Researcher: This site on the flagellar protein FliT from Endozoicomonas mixes hydrophobic and charged side chains along its helices, so a nanobody has to cover greasy surface without stranding a charge.

The target sequence is MKNPDIVKEKLQEAIHNLSTATRNKDWTTLEALDSEARQAIEDALENGSSPSEEVKRLLGDLQMLYQEMISACQLERDHIQEQLMASKRRQAAIDSYQQSDKSRG

The starting binder is QVQLVESGGGLVQAGGSLRLSCAASRSIFDILKMGWYRQAPGKQRELVADISLLGSTNYADSVKGRFTIARDNAKNTAYLQMNSLKPEDTAVYYCNAYEIGSPDPDLWGQGTQVTVSS

Modelled complex:
């Protein structure tokens, strides 16, 4: 059983790895990094209970990073189109969770 | 904690140029977006320009064609080149940055006065 600190650390690592690849324009590992981020998101949301405020912030940061990557990649061509569609679905899932949490505050 | 170090403001004649810079000192997180807002006396703060991690830019209509934003990711520094300055550009210019993954991600500089005399 993994505690909230492990979940937080996985999200931070996913953000770091994705942002580093983005800064370096290194798209060759994007599929692996996307898989890492997806797993970190699933782990953060797995029990359906309220994540900590820090985890919520980190999920929001990941959403912003994906949005940056999607916007930049819209000028790029076809071979990352599938990653674009998957990123939009994950972004929508995060948005839905964050909106639901705010309305129950 | 990370601070935004601003420089480059001052007094300039209309038609002149200034270059603002903003550095995120000792940041261990990536800066997703950097940019400037400005606030003239009696007016609300407005976006002037920002630039993303990948170099995508956004400009207020009032400065398009006159101002250029750039960033140097190795130095965590953004630059705002302001050409063809007008008296209506007179304002305090605030650097803003978003430090992704940080517990306190929304960073603001203390502001730099730009005064354009006619």
């Amino acid at each position: 059983m993994k505690n909230p600190d492990i979940v937080k650390e996985k999200l931070q690592e996913a953000i770091h790895n994705l942002s580093t690849a983005t800064r370096n324009k290194d798209w060759t590992t994007l599929e692996a990094l996307d898989s890492e981020a997806r797993q970190a998101i699933e782990d953060a949301l797995e029990n359906g209970s309220s994540p900590s405020e820090e985890v919520k912030r980190l999920l929001g940061d990941l959403q912003m990073l994906y949005q940056e990557m999607i916007s930049a990649c819209q000028l790029e061509r076809d071979h990352i189109q599938e990653q674009l569609m998957a990123s939009k679905r994950r972004q929508a899932a995060i948005d839905s969770y964050q909106q639901s949490d705010k309305s129950r505050g | 904690q990370v601070q935004l170090v601003e420089s480059g403001g001052g007094l300039v004649q209309a038609g002149g140029s200034l270059r603002l810079s903003c550095a995120a000192s000792r940041s261990i997180f990536d800066i997703l977006k950097m940019g400037w807002y400005r606030q003239a006396p009696g007016k609300q703060r407005e976006l002037v320009a920002d630039i993303s991690l990948l170099g995508s830019t956004n400009y207020a209509d009032s400065v398009k064609g006159r101002f250029t934003i750039a960033r140097d990711n190795a130095k965590n520094t953004a630059y705002l080149q302001m050409n063809s300055l007008k008296p209506e550009d007179t304002a305090v210019y605030y650097c803003n940055a978003y430090e992704i993954g940080s517990p306190d991600p929304d960073l603001w500089g203390q502001g730099t006065q730009v005064t354009v005399s006619s």

How are designs compared?

Modeller: Every verdict on binding comes from scoring a predicted interface, so neither structures nor outcomes are measured. Each trial is compared with the parent sequence, the best design so far. Numbering runs sequentially along each chain, without an antibody scheme.

Researcher: The first trial on the binder is L54F+Y98I+I100V+S102Y. Leu54 in CDR2 rests on FliT's Thr22, Lys25, Glu68 and Ala72. In CDR3, Tyr98 and Ile100 meet FliT's Asp61, which Ser102 grazes. What happens?

Modeller: The combination is predicted to be severely damaging, with no reliable binding geometry. No single substitution can be blamed.

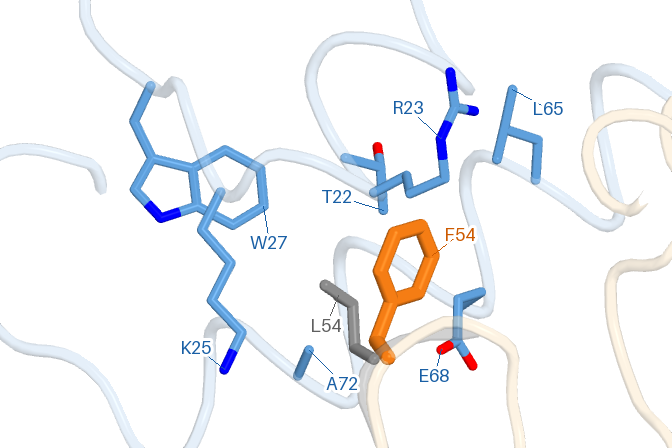
L54F is overlaid on the parent pose, with the old side chain gray, the new one orange, and target residues including Thr22, Glu68 and Ala72 blue. Each close-up shows one of several predicted models, with close polar atoms joined by dashes; the text follows the consensus of the predictions, so the two can differ.

Researcher: What about D30L+L53V+Y98D+S102D? Asp30 in CDR1 hydrogen-bonds to FliT's Ser19 and pairs with its Arg23. Leu53 lies against target Thr22 and Arg23, while Tyr98 and Ser102 face target Asp61.

Modeller: The calculation strongly disfavors it and yields no dependable complex. Losing a salt bridge while bringing acids toward FliT's Asp61 is a plausible cause.

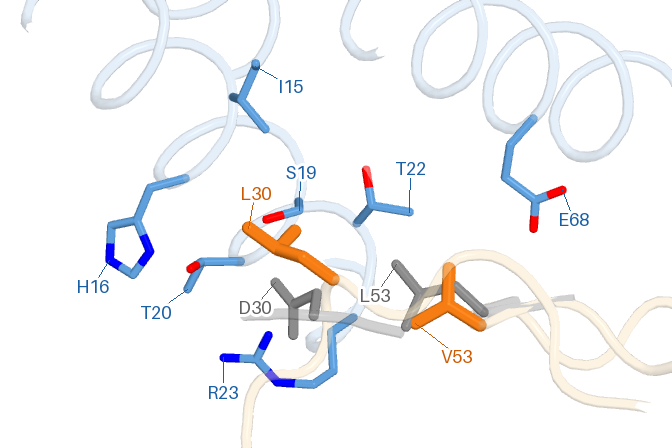
D30L+L53V is overlaid on the parent pose near target Ser19, Thr22 and Arg23.

Researcher: S102M+P103V changes two CDR3 residues that only brush FliT's Arg57. How does it fare?

Modeller: Predicted affinity decreases sharply. Yet Val103 gains contact with FliT's Glu54 and a backbone hydrogen bond to its Arg57, and binder Phe29 reaches target His16, while Met102 stays peripheral. The contacts don't explain this result.

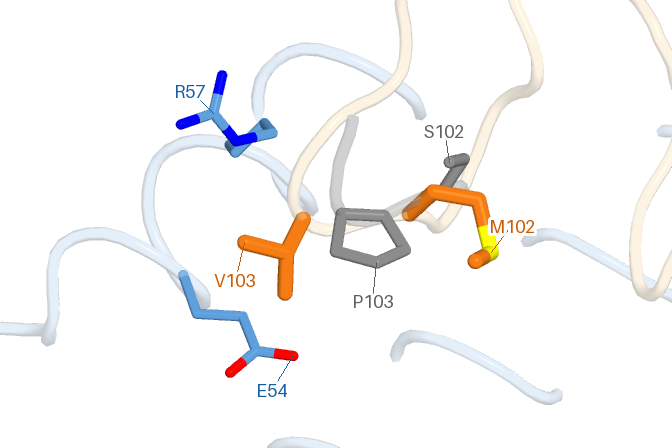
S102M+P103V is shown with target Glu54 and Arg57.

Researcher: And L32A+Y98G? Leu32 in CDR1 covers FliT's Met64 and Glu68, and Tyr98 touches that methionine while hydrogen-bonding to target Asp61.

Modeller: The predicted effect is strongly negative, and the binder's placement becomes uncertain. Shrinking both side chains probably leaves FliT's Met64 uncovered.

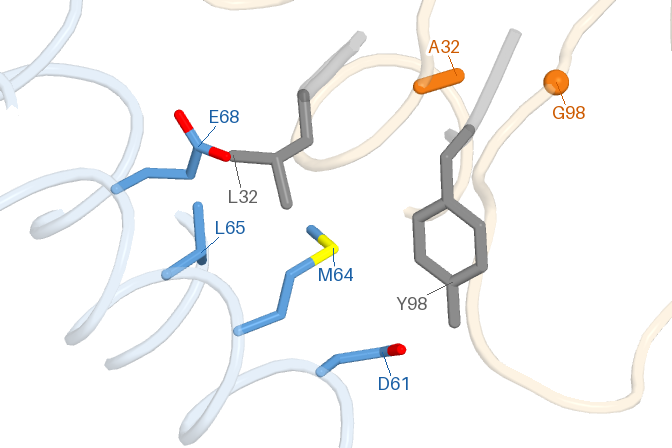
L32A+Y98G is shown with target Asp61, Met64 and Glu68.

Researcher: Consider S52T+L54V+I100R+G101V. Ser52 and Leu54 hydrogen-bond to FliT's Glu68. Ile100 sits against target Ile15, Asp61 and Leu65, and Gly101's backbone bonds to that aspartate.

Modeller: This is computed to be highly unfavorable, without a credible docking. Arginine may put charge among hydrophobic residues, and valine may distort the backbone at position 101.

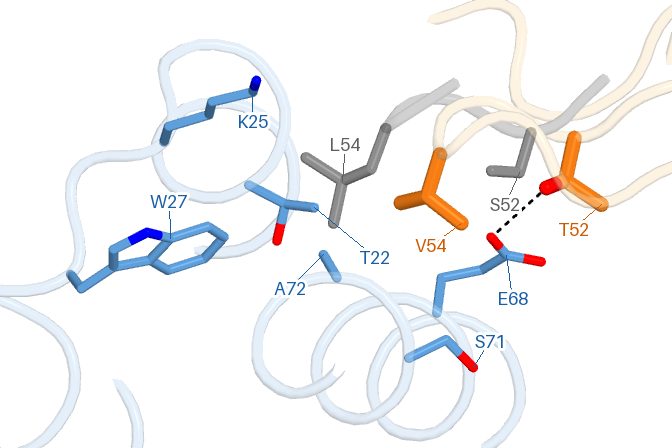
S52T+L54V is shown with target Thr22, Glu68 and Ala72.

Researcher: What does D30G+S102G do? Asp30 engages FliT's Ser19 and Arg23, whereas Ser102 skims its Arg57 and Asp61.

Modeller: Predicted affinity decreases. Gly102 makes a backbone hydrogen bond to FliT's Arg57, but Gly30 hardly reaches its Arg23. Binder Leu32 also loses target Glu68, and binder Leu54 loses target Lys25. The missing salt bridge and packing likely outweigh the gain.

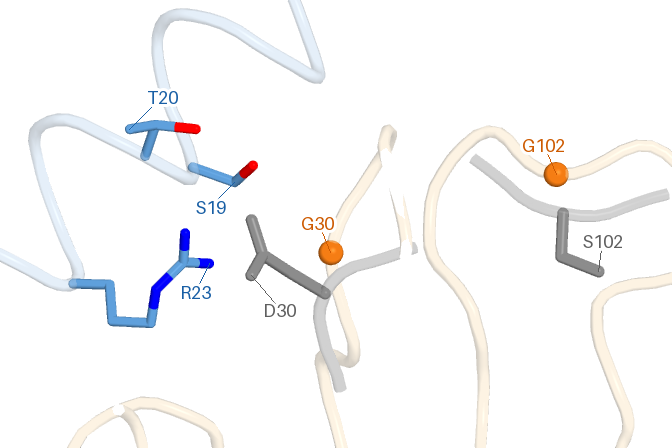
D30G+S102G is shown with target Ser19, Thr20 and Arg23.

Researcher: D30K+G101R replaces the partner of FliT's Arg23 and the glycine bonded to its Asp61. What follows?

Modeller: The pair is predicted to be very damaging, leaving no trustworthy pose. Lysine could repel the target arginine, and Arg101 may not fit where glycine does.

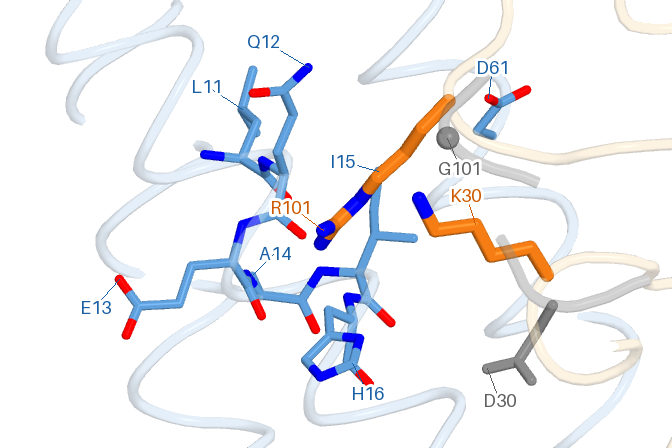
D30K+G101R is overlaid on the parent pose near target Gln12, Ile15 and Asp61.

Researcher: How about S52T+L54F? Ser52 hydrogen-bonds to FliT's Glu68, as does the backbone of Leu54, which also touches target Thr22, Lys25 and Ala72.

Modeller: Predicted affinity increases, and this becomes the parent sequence. Phe54 spreads across FliT's Thr22, Arg23, Leu65, Glu68, Met69 and Ala72. Both hydrogen bonds disappear, as does binder Leu53's contact with target Thr22. The ring may compensate by filling the space between helices, although its effect isn't separated from that of Thr52.

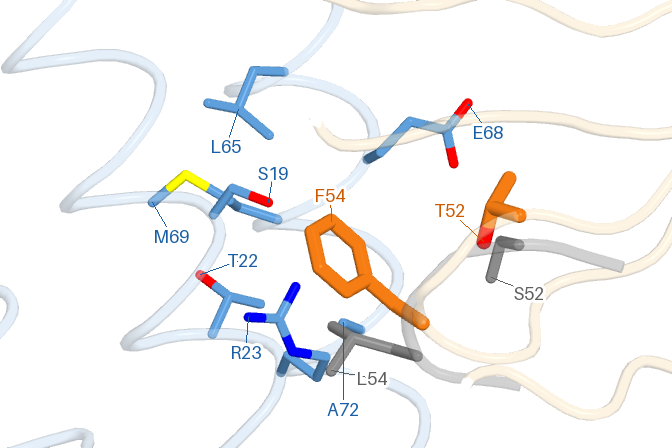
S52T+L54F is shown with target Thr22, Leu65, Glu68 and Met69.

Researcher: In L32V+E99L, Leu32 contacts FliT's Met64 and Glu68, while Glu99 in CDR3 has no consistent partner. What is predicted?

Modeller: It is strongly disfavored by the calculation, and no clear binding mode emerges. Valine may fall short of FliT's Met64, or Leu99 may alter the loop.

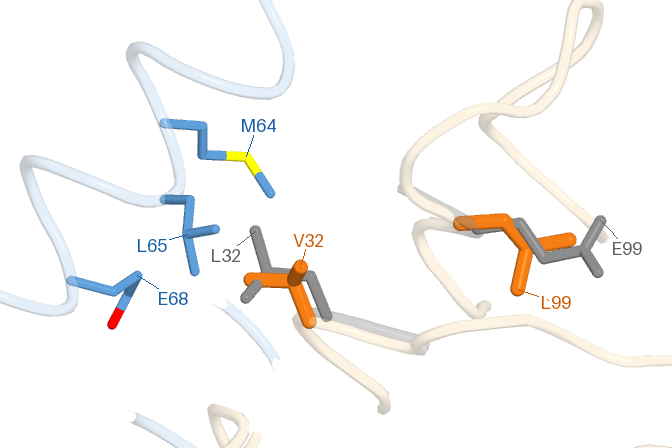
L32V+E99L is shown with target Met64, Leu65 and Glu68.

Researcher: D30E+F54L changes the acid paired with FliT's Arg23 and the ring against its Leu65 and Met69. How does that compare?

Modeller: It is predicted to be tolerated, with essentially no change, so the parent sequence stays. Glu30 keeps the salt bridge and hydrogen-bonds to FliT's Thr20. Leu54 gives up target Arg23, Leu65 and Met69 for Lys25 and Trp27, and binder Leu53 regains target Thr22. Gains and losses may cancel.

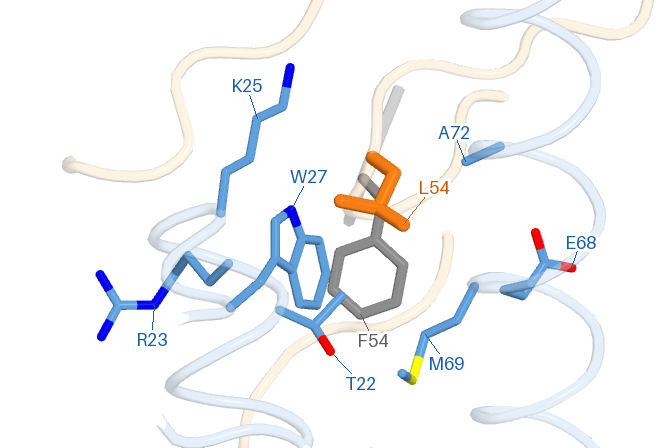
F54L is shown with target Thr22, Lys25, Trp27 and Ala72.

Researcher: And D30F+F54L, which replaces the same salt-bridging aspartate and the same ring?

Modeller: Predicted affinity decreases greatly, with no convincing complex. This differs from the previous variant only at position 30, suggesting that FliT's polar Ser19 and Arg23 suit an acid far better than an aromatic ring.

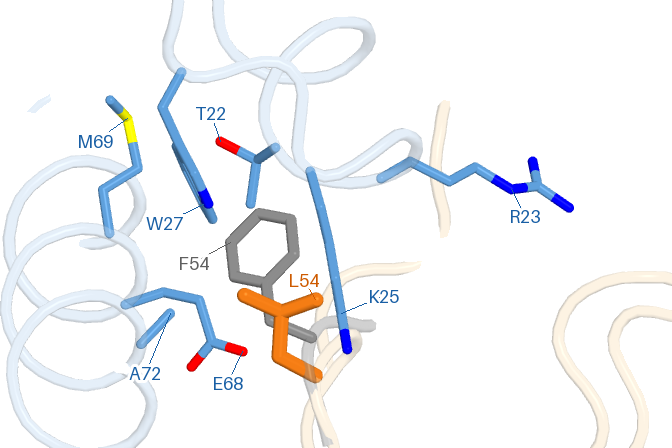
F54L is shown with target Thr22, Arg23, Glu68 and Ala72.

Researcher: Take L53S+F54Y+Y98N+I100F. Leu53 leans on FliT's Arg23, Phe54 reaches its Met69, Tyr98 its Met64, and Ile100 its Ile15.

Modeller: The set is computed to be very unfavorable, and the interface is unresolved. Small polar residues may sacrifice packing while larger rings crowd their sites, but these effects can't be separated.

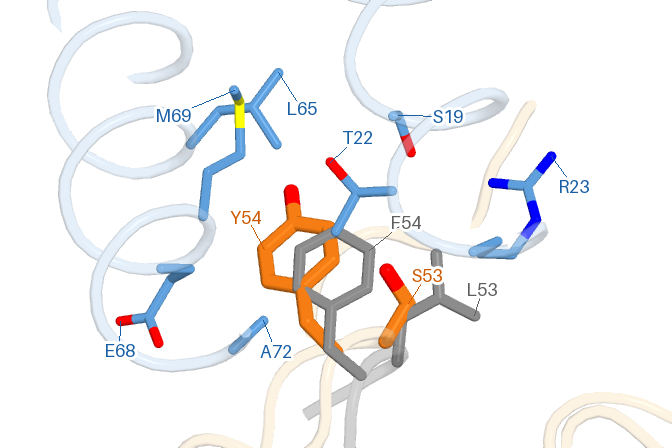
L53S+F54Y is shown with target Thr22, Arg23 and Met69.

Researcher: What of K33D+T52Y? Lys33 in CDR1 has no lasting target contact, and Thr52 just grazes FliT's Glu68.

Modeller: The predicted effect is heavily negative, with no settled pose. Tyrosine may be too bulky beside that glutamate, and Asp33 may repel it.

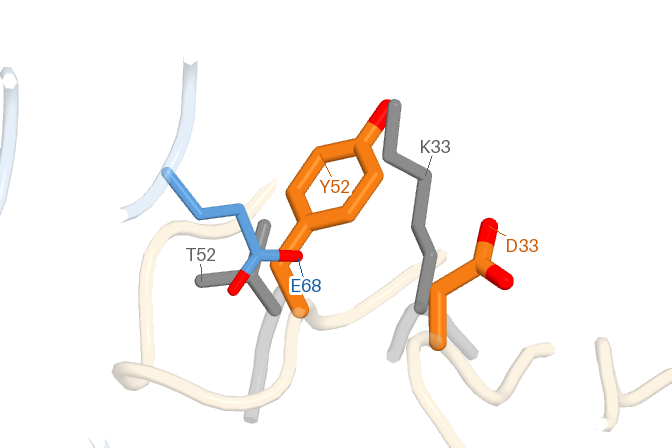
K33D+T52Y is shown with target Glu68.

Researcher: Next is I28M+T52S+Y98I+P103L. Ile28 in CDR1 lacks a steady partner, Thr52 brushes FliT's Glu68, Tyr98 engages its Asp61 and Met64, and Pro103 skims its Arg57.

Modeller: This is predicted to be advantageous and becomes the parent sequence. Leu103 nestles against FliT's Glu54, Arg57 and Leu58, though binder Pro105 leaves that arginine. Ile98 keeps target Met64 but loses Asp61, and Met28 still has no partner. Ser52 rests on FliT's Glu68, which gains a salt bridge from binder Lys33, and binder Leu32 reaches target Leu65. The added packing and charge pairing probably help, but no substitution earns the credit alone.

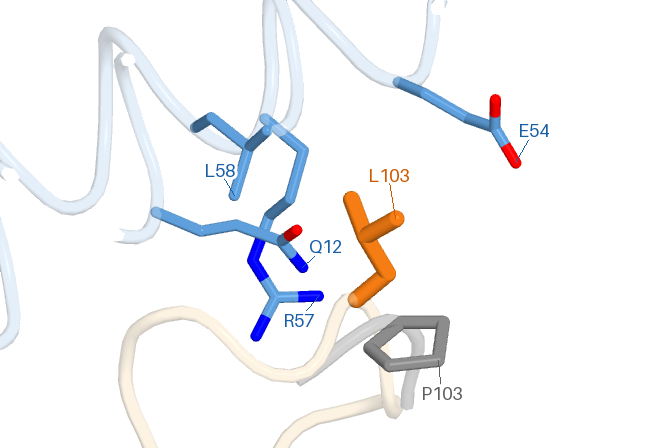
P103L is shown with target Glu54, Arg57 and Leu58.

Researcher: How does L53R+F54G+G55R+L103I fare? Leu53 and Phe54 both touch FliT's Arg23, Gly55 grazes its Leu75, and Leu103 covers its Glu54, Arg57 and Leu58.

Modeller: The calculation disfavors it by a wide margin and cannot place the binder reliably. Removing the ring likely leaves a gap, and Arg53 may repel the target's Arg23.

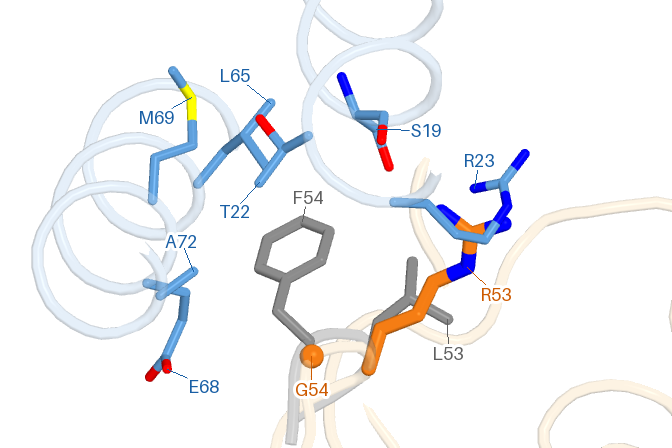
L53R+F54G is overlaid on the parent pose near target Arg23, Leu65 and Met69.

Researcher: And D30T+F54N? Asp30 bonds to FliT's Ser19 and Arg23, and Phe54 lies against its Leu65, Met69 and Ala72.

Modeller: That is predicted to be highly damaging, with no well-defined complex. Threonine cannot form the salt bridge, and asparagine is probably too polar for the hydrophobic patch.

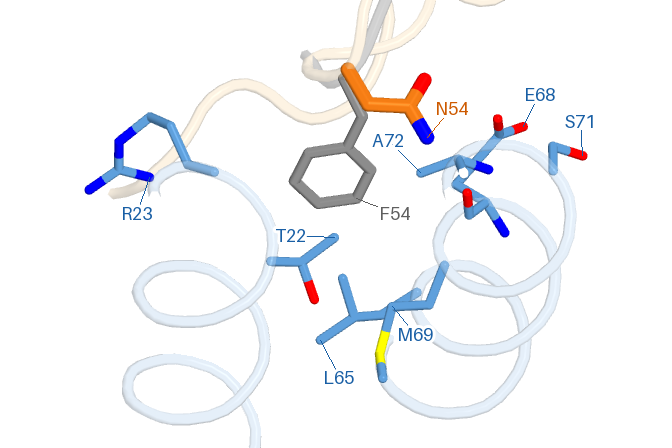
F54N is overlaid on the parent pose near target Leu65, Met69 and Ala72.

Researcher: Which design is best overall?

Modeller: The one carrying I28M+L54F+Y98I+P103L, with position 52 back to serine. It is computed to be far more favorable than the start, and its interface is predicted with confidence.

Its sequence is QVQLVESGGGLVQAGGSLRLSCAASRSMFDILKMGWYRQAPGKQRELVADISLFGSTNYADSVKGRFTIARDNAKNTAYLQMNSLKPEDTAVYYCNAIEIGSLDPDLWGQGTQVTVSS

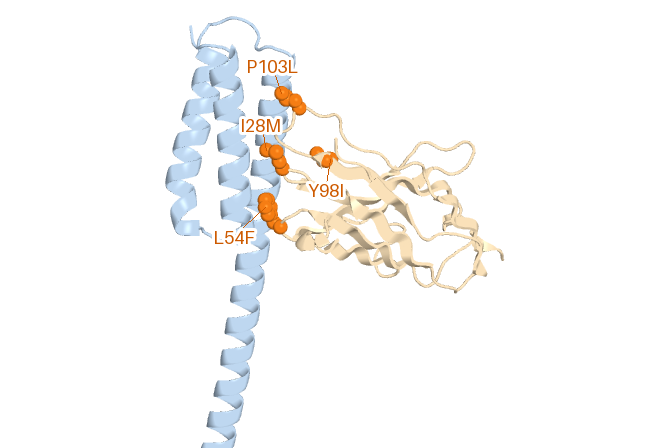
The whole final complex shows the target in pale blue, the binder in pale orange, and side chains that differ from the start as orange spheres.

Researcher: So what does this target want from a binder?

Modeller: The predictions favor hydrophobic side chains along the helices. At binder position 54, phenylalanine reaches FliT's Leu65 and Met69, though leucine does comparably alongside Glu30. Binder Leu32, Ile98 and Ile100 cover target Ile15, Met64 and Leu65, and binder Leu103 extends the contact to target Leu58.

They also favor matched charges, most clearly an acid at binder position 30 for FliT's Arg23. In the best design, binder Lys33 pairs with target Glu68 and binder Asp106 with target Arg57, while Gly101 offers its backbone to target Gln12 and Asp61.

The predictions argue against losing the acid at binder position 30, shrinking Leu32, making 54 tiny or polar, and adding bulk at 52 or 101. Most of those warnings come from combined substitutions, so they are less certain for any one position.